# Mutating a minibinder against an NADH dehydrogenase subunit

The target is the putative 30 kDa subunit of NADH dehydrogenase from Thermotogota.

Target sequence: MCMTNSMSDALKTLEVFRPEVEEIDEREVKLSVAPDRVIAVLETLKSLGYSHLSLMTCIDWIEDSQFELVYILFSWKDGGKFIVTTRIDRNNPQFVTVKEIWPVARFYEREIHEFFGVKFSGNEDMKPLFLELWDDKPPLRKDFDPLEYSRRKFPGREYQKDVIDEAKKIFRGEING

Starting binder: GFEFLFFDFLSPRMRRLFRRVLSNAKYKQIRKGKIDYDEVFQQLFKLFVVLEEELGKEKPLTKENFFEFIELGNKILNQ

In silico complex, binder last:
């Protein structure tokens, strides 16, 4: 699979940051980057035309005691997409804000803070967008127990084992609802 | 059809979270070569609990709503 000339030139420019490169297809490349190099990589890609932050998200790698922050950059000129990722400590999760690079990032960061508990230094408005009265673990963490939460907060719900088992079968397509 | 009725009542924010969970699952599939259906199911269940909190007592959700939510997740995941 041969990436675009623009993406190939970008990778040559980024070699100084020593990213781990995964070519997913002709127009999609993943870059795994050490945390202290992420900002420079993002700014460099923006200066090279990958200026649209189309998504910022977080993945819980509880088995590694890490969160993975994911930044998806897009260029309208070649249709190319760079997926820039980094791993941070799950037990004291924090990273620097990118809101000065993309103002939209402050909303992505508030969402990640709300659902994973990551602190973004420099983005001090971390008020919840969703869950104003939430008093449990951030709900998209893998160690949040939704059954225990539901039974405690919504007594009388019918999340018994047979309902959960049936829902799992529906999810896997083993039965038609 | 019937399978889309519940989704049309989700807030734009809940729809974004729903799709984000599924996109994260596909991202992991690309890296691992397979979908961990138990993990994705648990993440969708968490979103259903968040939906219950968002809707509050004014819109009590049923087990049929849960099944519909989960079935929609499977459909989108396999697009």
């Amino acid at each position: 699979m041969c990436m675009t000339n623009s993406m190939s030139d970008a990778l040559k420019t980024l070699e100084v940051f020593r990213p781990e490169v995964e070519e997913i297809d002709e127009r999609e490349v993943k870059l795994s980057v050490a945390p202290d190099r992420v900002i420079a990589v993002l700014e460099t890609l923006k200066s090279l035309g990958y200026s649209h932050l189309s998504l910022m998200t977080c993945i819980d790698w509880i088995e590694d005691s890490q969160f993975e922050l994911v930044y998806i950059l897009f260029s309208w000129k070649d249709g190319g997409k760079f997926i820039v990722t980094t791993r941070i400590d799950r037990n004291n999760p924090q990273f620097v804000t990118v809101k000065e690079i993309w103002p939209v990032a402050r909303f992505y960061e508030r969402e990640i803070h709300e659902f994973f508990g990551v602190k973004f230094s420099g983005n001090e408005d971390m008020k919840p967008l969703f869950l104003e009265l939430w008093d449990d673990k951030p709900p998209l963490r893998k160690d949040f127990d939704p059954l225990e939460y539901s039974r405690r907060k919504f007594p009388g719900r019918e999340y018994q084992k047979d309902v959960i088992d049936e829902a799992k079968k529906i999810f896997r397509g083993e039965i038609n609802g | 059809g019937f399978e889309f009725l519940f989704f049309d009542f989700l807030s734009p924010r809940m729809r974004r979270l729903f799709r984000r969970v599924l996109s994260n699952a596909k991202y992991k599939q690309i890296r691992k070569g397979k979908i961990d259906y138990d993990e994705v199911f648990q993440q969708l269940f968490k979103l259903f609990v968040v939906l219950e909190e968002e809707l509050g007592k004014e819109k009590p959700l049923t087990k049929e709503n849960f099944f519909e939510f989960i079935e929609l997740g499977n459909k989108i995941l396999n697009q």

Every structure and binding outcome here is a prediction, with no laboratory measurement behind it.

## Round 1: Tyr27 to Lys, Leu47 to Lys, Ile70 to Val

What do two new lysines and a smaller residue 70 do to the binder? It is predicted to bind much more weakly, so the starting design remains the parent sequence.

In the parent, Tyr27 hydrogen-bonds to target Lys30 and Glu68, Leu47 rests against target Leu140, and Ile70 meets target Ala167 and Phe171. The variant cannot be placed reliably. A charge facing hydrophobic Leu140 may be costly, but any of these mutations could contribute.

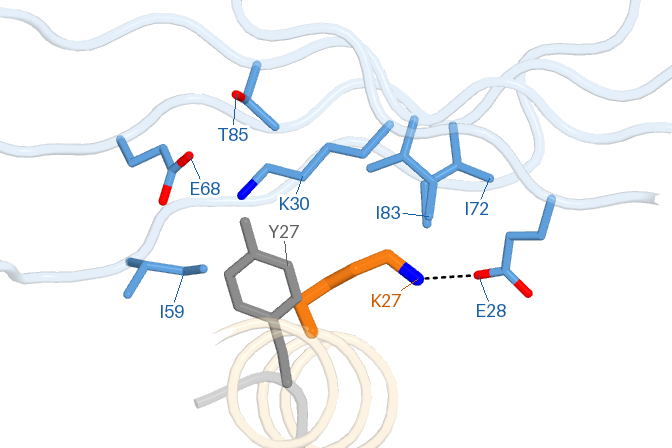
Tyr27 to Lys near target Lys30, Ile59 and Glu68, with the old side chain gray, the new one orange and target residues blue. Dashes in these pictures mark polar contacts in a single prediction; the text follows the consensus of the predictions, so the two can differ.

## Round 2: Leu17 to Lys, Phe45 to Val, Lys46 to Gly

What if position 17 gains a charge while 45 and 46 shrink? Predicted binding is weaker, and the parent sequence stays.

Originally, Leu17 touches target Phe115 and Phe130, and Phe45 covers target Pro146, Leu147 and Ile164. Lys46 lies along target Leu140 and Phe144 and hydrogen-bonds to the Arg141 backbone. Lost hydrophobic contact is a plausible cause, though the variant's position is uncertain.

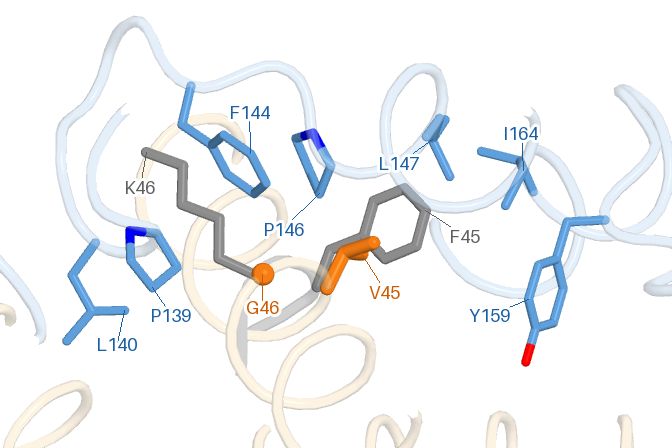
Lys46 to Gly and Phe45 to Val, with target Leu140, Phe144, Pro146 and Ile164.

## Round 3: Lys46 to Glu, Glu52 to Val, Gly73 to Trp

How do a reversed charge, a removed acid and a bulky ring combine? This variant is predicted to bind far more weakly and is dropped.

No dependable complex emerges, so only the old contacts offer clues. Glutamate cannot donate the hydrogen bond Lys46 makes to the target backbone. Valine cannot reproduce Glu52's polar bonds to target Ser150, Arg157 and Tyr159. Tryptophan may also crowd target Phe171, which Gly73 just grazes.

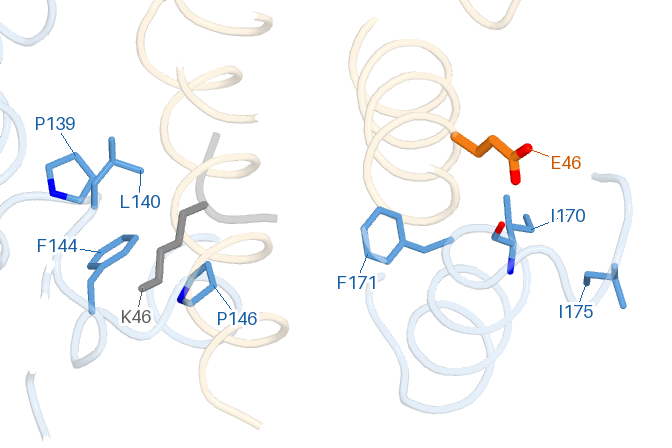
Lys46 to Glu, with the variant overlaid on the parent's pose, near target Leu140, Phe144 and Pro146.

## Round 4: Leu61 to Val

Does shortening one loop side chain matter? The binder is predicted to bind more weakly, so Leu61 stays.

Its backbone hydrogen-bonds to target Arg157. Valine branches closer to the backbone and might alter the loop's shape, but the variant's placement is too uncertain to confirm this.

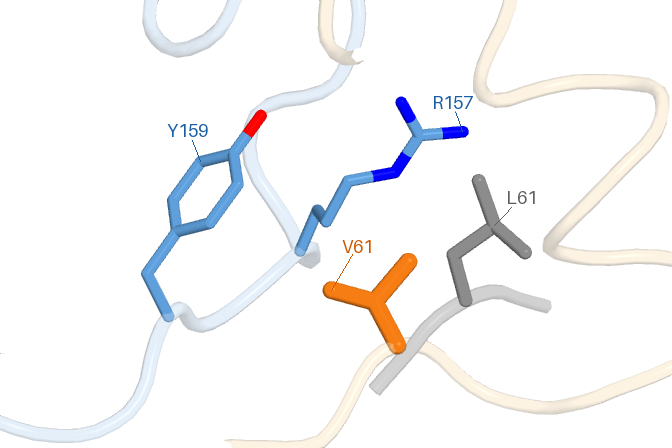
Leu61 to Val beside target Arg157 and Tyr159.

## Round 5: Arg31 to Glu, Phe41 to Val, Asn74 to Lys

What follows from flipping a charge, removing a ring and adding a lysine? The design is predicted to bind much more tightly and becomes the parent sequence.

Arg31 sits near target Lys30 and Arg87, both positive like itself. Glu31 instead forms a salt bridge with Arg87 and touches target Trp61, although target Glu68 is close. Val41 keeps Phe41's contacts with target Ala167, Lys168 and Phe171, losing Ile164. Lys74 pairs with target Glu174 and moves a hydrogen bond from the target's Phe171 backbone to Ile170. Relieved repulsion is an attractive explanation, but no mutation is tested alone.

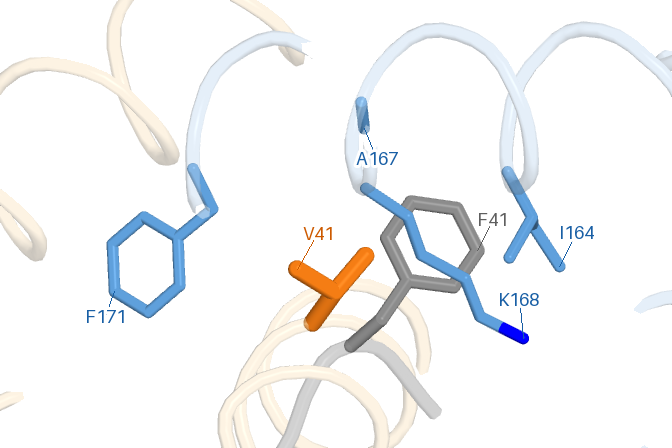
Phe41 to Val among target Ile164, Ala167, Lys168 and Phe171.

## Round 6: Met14 to Gln, Glu31 to Arg, Lys74 to Glu

What happens when Arg31 returns alongside Gln14 and Glu74? Much weaker binding is predicted, and the parent sequence is retained.

Arg31 again faces positive target Lys30 and Arg87, despite pairing with target Glu68. Glu74 loses lysine's bonds to target Ile170 and Glu174, while residue 14 only brushes target Phe130 either way. The result fits a preference for acid at 31 without isolating it.

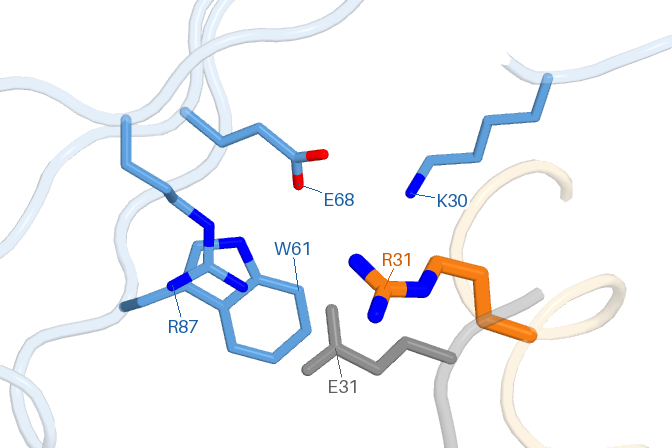
Glu31 to Arg with target Lys30, Trp61, Glu68 and Arg87.

## Round 7: Lys74 to Asn

What does restoring Asn74 alone do? Predicted binding is about the same, and the parent keeps Lys74.

Asparagine still touches target Phe171 but lacks the Glu174 salt bridge and Ile170 hydrogen bond, so these appear dispensable. The gain in round 5 therefore probably comes from binder Glu31, Val41 or both.

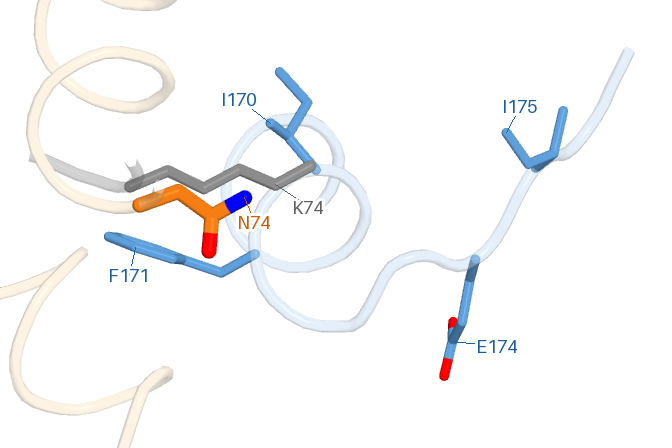
Lys74 to Asn near target Ile170, Phe171 and Glu174.

## Round 8: Phe45 to Glu, Glu53 to Asp, Lys74 to Arg

How does the binder fare with an acid at 45, a shorter acid at 53 and arginine at 74? It is predicted to bind far more weakly, and none is kept.

Glu45 hydrogen-bonds to target Tyr159 but loses Leu147 and puts charge against target Pro146 and Ile164. Asp53 no longer reaches target Phe154, while Arg74 retains target Phe171. Since position 74 tolerates asparagine, the other mutations seem likelier causes.

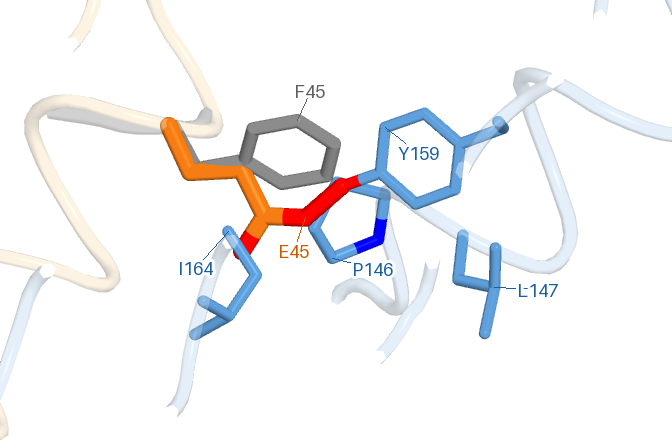
Phe45 to Glu among target Pro146, Leu147, Tyr159 and Ile164.

## Round 9: Lys28 to Tyr

What if an aromatic ring replaces this lysine? The prediction is much weaker binding, so Lys28 remains.

Lysine lies across target Ile59 and Trp61, despite the nearby positive charge of target Lys142. Tyrosine keeps only Trp61. Binder Glu39 also loses its salt bridge to Lys142, and binder Leu47 leaves target Leu140, suggesting that the ring disturbs the surrounding fit.

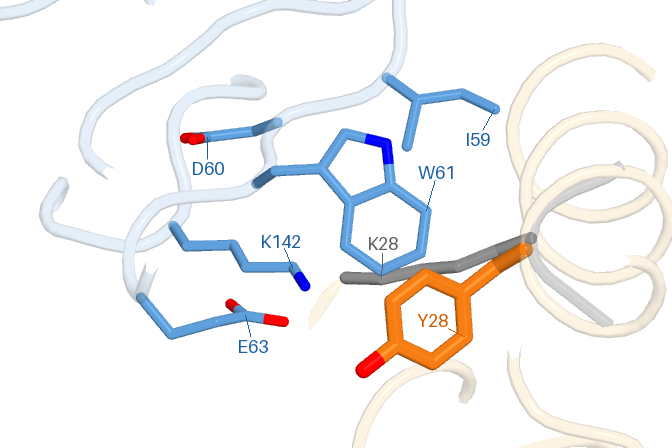
Lys28 to Tyr beside target Ile59, Trp61 and Lys142.

## Round 10: Lys28 to Arg, Phe45 to Met, Leu61 to Val

What comes of three mutations that preserve charge or hydrophobic character? The variant is predicted to bind more weakly and is set aside.

Arg28 keeps lysine's contacts and adds a hydrogen bond to the target's Asp60 backbone. Met45 loses target Leu147, and residue 61 shifts its faint contact from target Arg157 to Tyr159. Val61, unfavorable alone in round 4, could explain some or all of the decline.

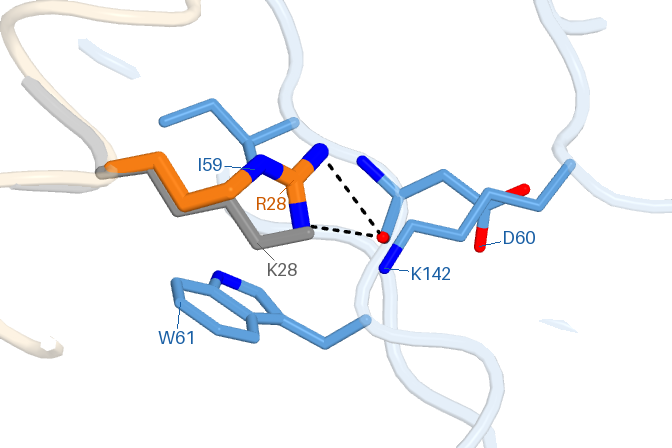
Lys28 to Arg with target Ile59, Asp60, Trp61 and Lys142.

## Round 11: Arg13 to Gly

What does removing this whole side chain do? The binder is predicted to bind about as tightly, and the parent sequence is unchanged.

Arg13 hydrogen-bonds to the target's Leu129 backbone and leans on Phe130, which glycine scarcely reaches. Those contacts apparently contribute little, though a new one between binder Glu71 and target Ile170 might compensate.

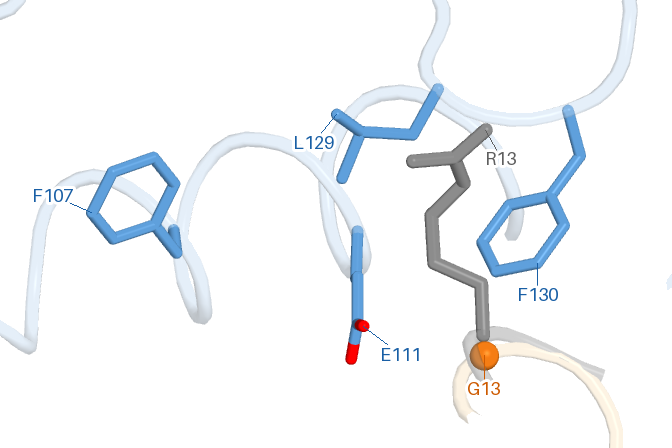
Arg13 to Gly near target Leu129 and Phe130.

## Round 12: Glu54 to Lys

How does reversing the charge at 54 play out? This design is predicted to bind more tightly, and Lys54 joins the parent sequence.

Both side chains only skim target Phe130. Binder Glu71 gains contact with target Ile170, but that also happens in rounds 10 and 11 without improvement. The contacts do not explain this gain.

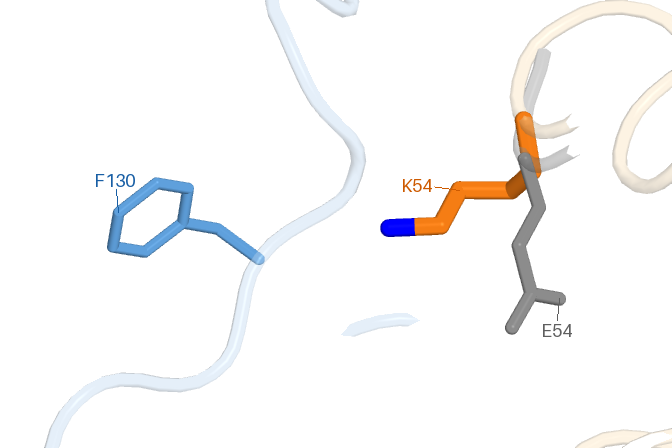
Glu54 to Lys beside target Phe130.

## Round 13: Val40 to Tyr, Gln43 to Leu, Gly73 to Ile

What does extra bulk and hydrocarbon at these positions bring? Predicted binding is far weaker, and the mutations are discarded.

Leu43 touches target Leu140 but cannot make glutamine's hydrogen bond to its backbone. Tyr40 meets target Phe171 as valine does, and Ile73, like glycine, hardly touches it. The missing bond or poorly accommodated bulk may be responsible.

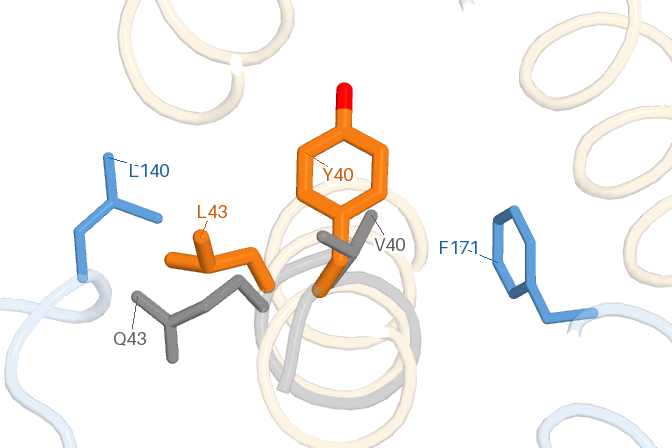
Val40 to Tyr and Gln43 to Leu, with target Leu140 and Phe171.

## Round 14: Glu39 to Tyr

What if tyrosine takes this acid's place? The binder is predicted to bind more weakly, so Glu39 stays.

Tyrosine rests against target Lys142 but cannot replace glutamate's salt bridge, a likely cost. Farther away, binder Arg16 loses its pairing with target Glu111, and binder Arg20 its hydrogen bonds to target Met56 and Thr57.

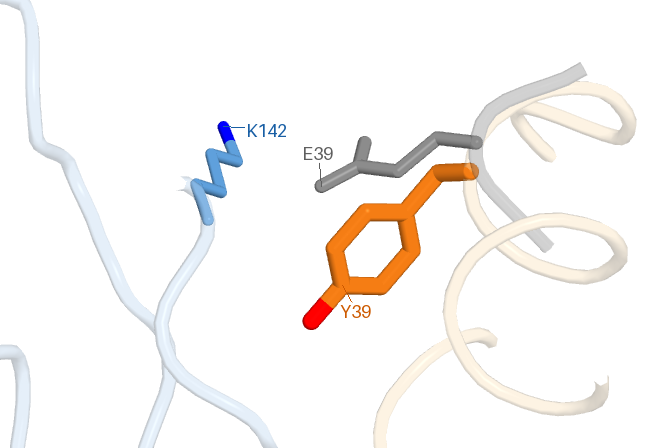
Glu39 to Tyr next to target Lys142.

## Round 15: Glu39 to Asp, Gly73 to Ala, Lys74 to Arg

How do a shorter acid, an added methyl and a different base fare? Predicted binding hardly changes, and the parent sequence is kept.

Asp39 preserves the salt bridge to target Lys142, suggesting that charge matters more than length here. Ala73 settles against target Phe171. Arg74 also touches that ring but loses lysine's hydrogen bond to target Ile170. Small opposing effects could be cancelling.

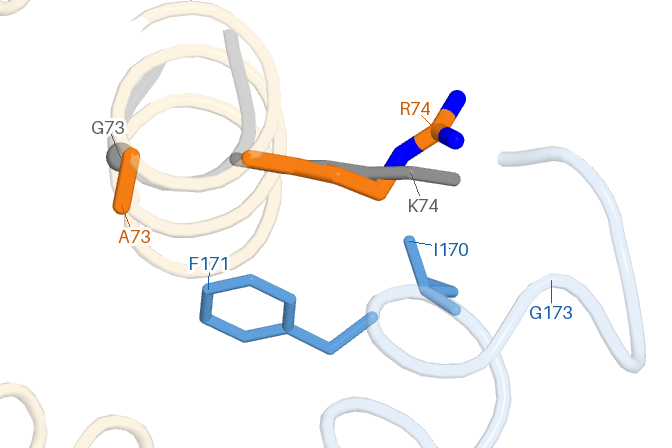
Lys74 to Arg and Gly73 to Ala near target Ile170 and Phe171.

## Round 16: Glu52 to Gln

What happens when this acid becomes an amide? The variant is predicted to bind about equally well, and Glu52 is retained.

Glutamine loses the salt bridge to target Arg157 but still touches target Phe154 and hydrogen-bonds to target Tyr159. The charge therefore seems optional.

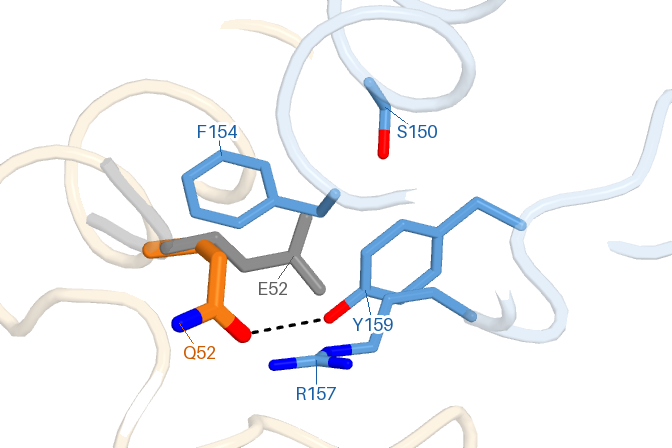
Glu52 to Gln with target Phe154, Arg157 and Tyr159.

## The resulting design

The best design comes from round 12 and carries Arg31 to Glu, Phe41 to Val, Glu54 to Lys and Asn74 to Lys. It is predicted to bind much more tightly than the starting binder, with a confidently modelled interface.

Final binder: GFEFLFFDFLSPRMRRLFRRVLSNAKYKQIEKGKIDYDEVVQQLFKLFVVLEEKLGKEKPLTKENFFEFIELGKKILNQ

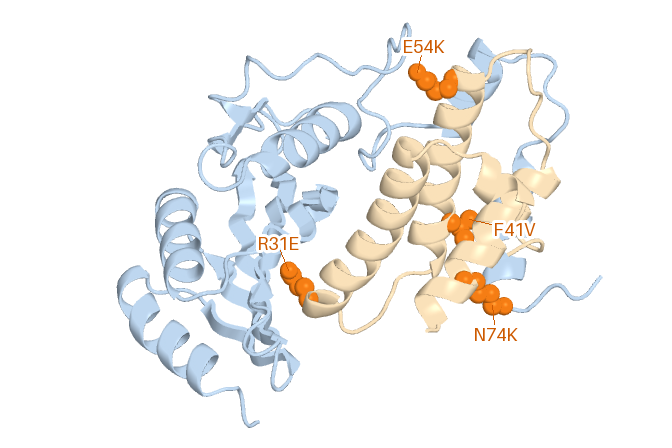
The whole final complex, with the target pale blue, the binder pale orange and side chains that differ from the start as orange spheres.

## What this target wants from a binder

The predictions favor hydrophobic side chains at binder positions 17, 45 and 47, facing target Phe115, Pro146 and Leu140 respectively. Binder Val41, Phe67 and Ile70 likewise cover the target helix around Ala167 to Phe171. This evidence comes from contacts and combined mutations, so individual contributions remain uncertain.

Among polar binder positions, they favor an acid at 39 for target Lys142, probably an acid at 31 for target Arg87, and lysine at 28 across target Ile59 and Trp61. Binder Arg20, Asn24, Gln43 and Lys46 supply hydrogen bonds to the target backbone. Lysine is preferred to glutamate at 54 for unclear reasons, while 13, 52 and 74 tolerate some change.

The predictions argue against tyrosine at 28 or 39 and valine at 61. More tentatively, they disfavor charges at 17, 45 or 47, replacing Gln43 or Lys46, and bulky side chains at 40 or 73.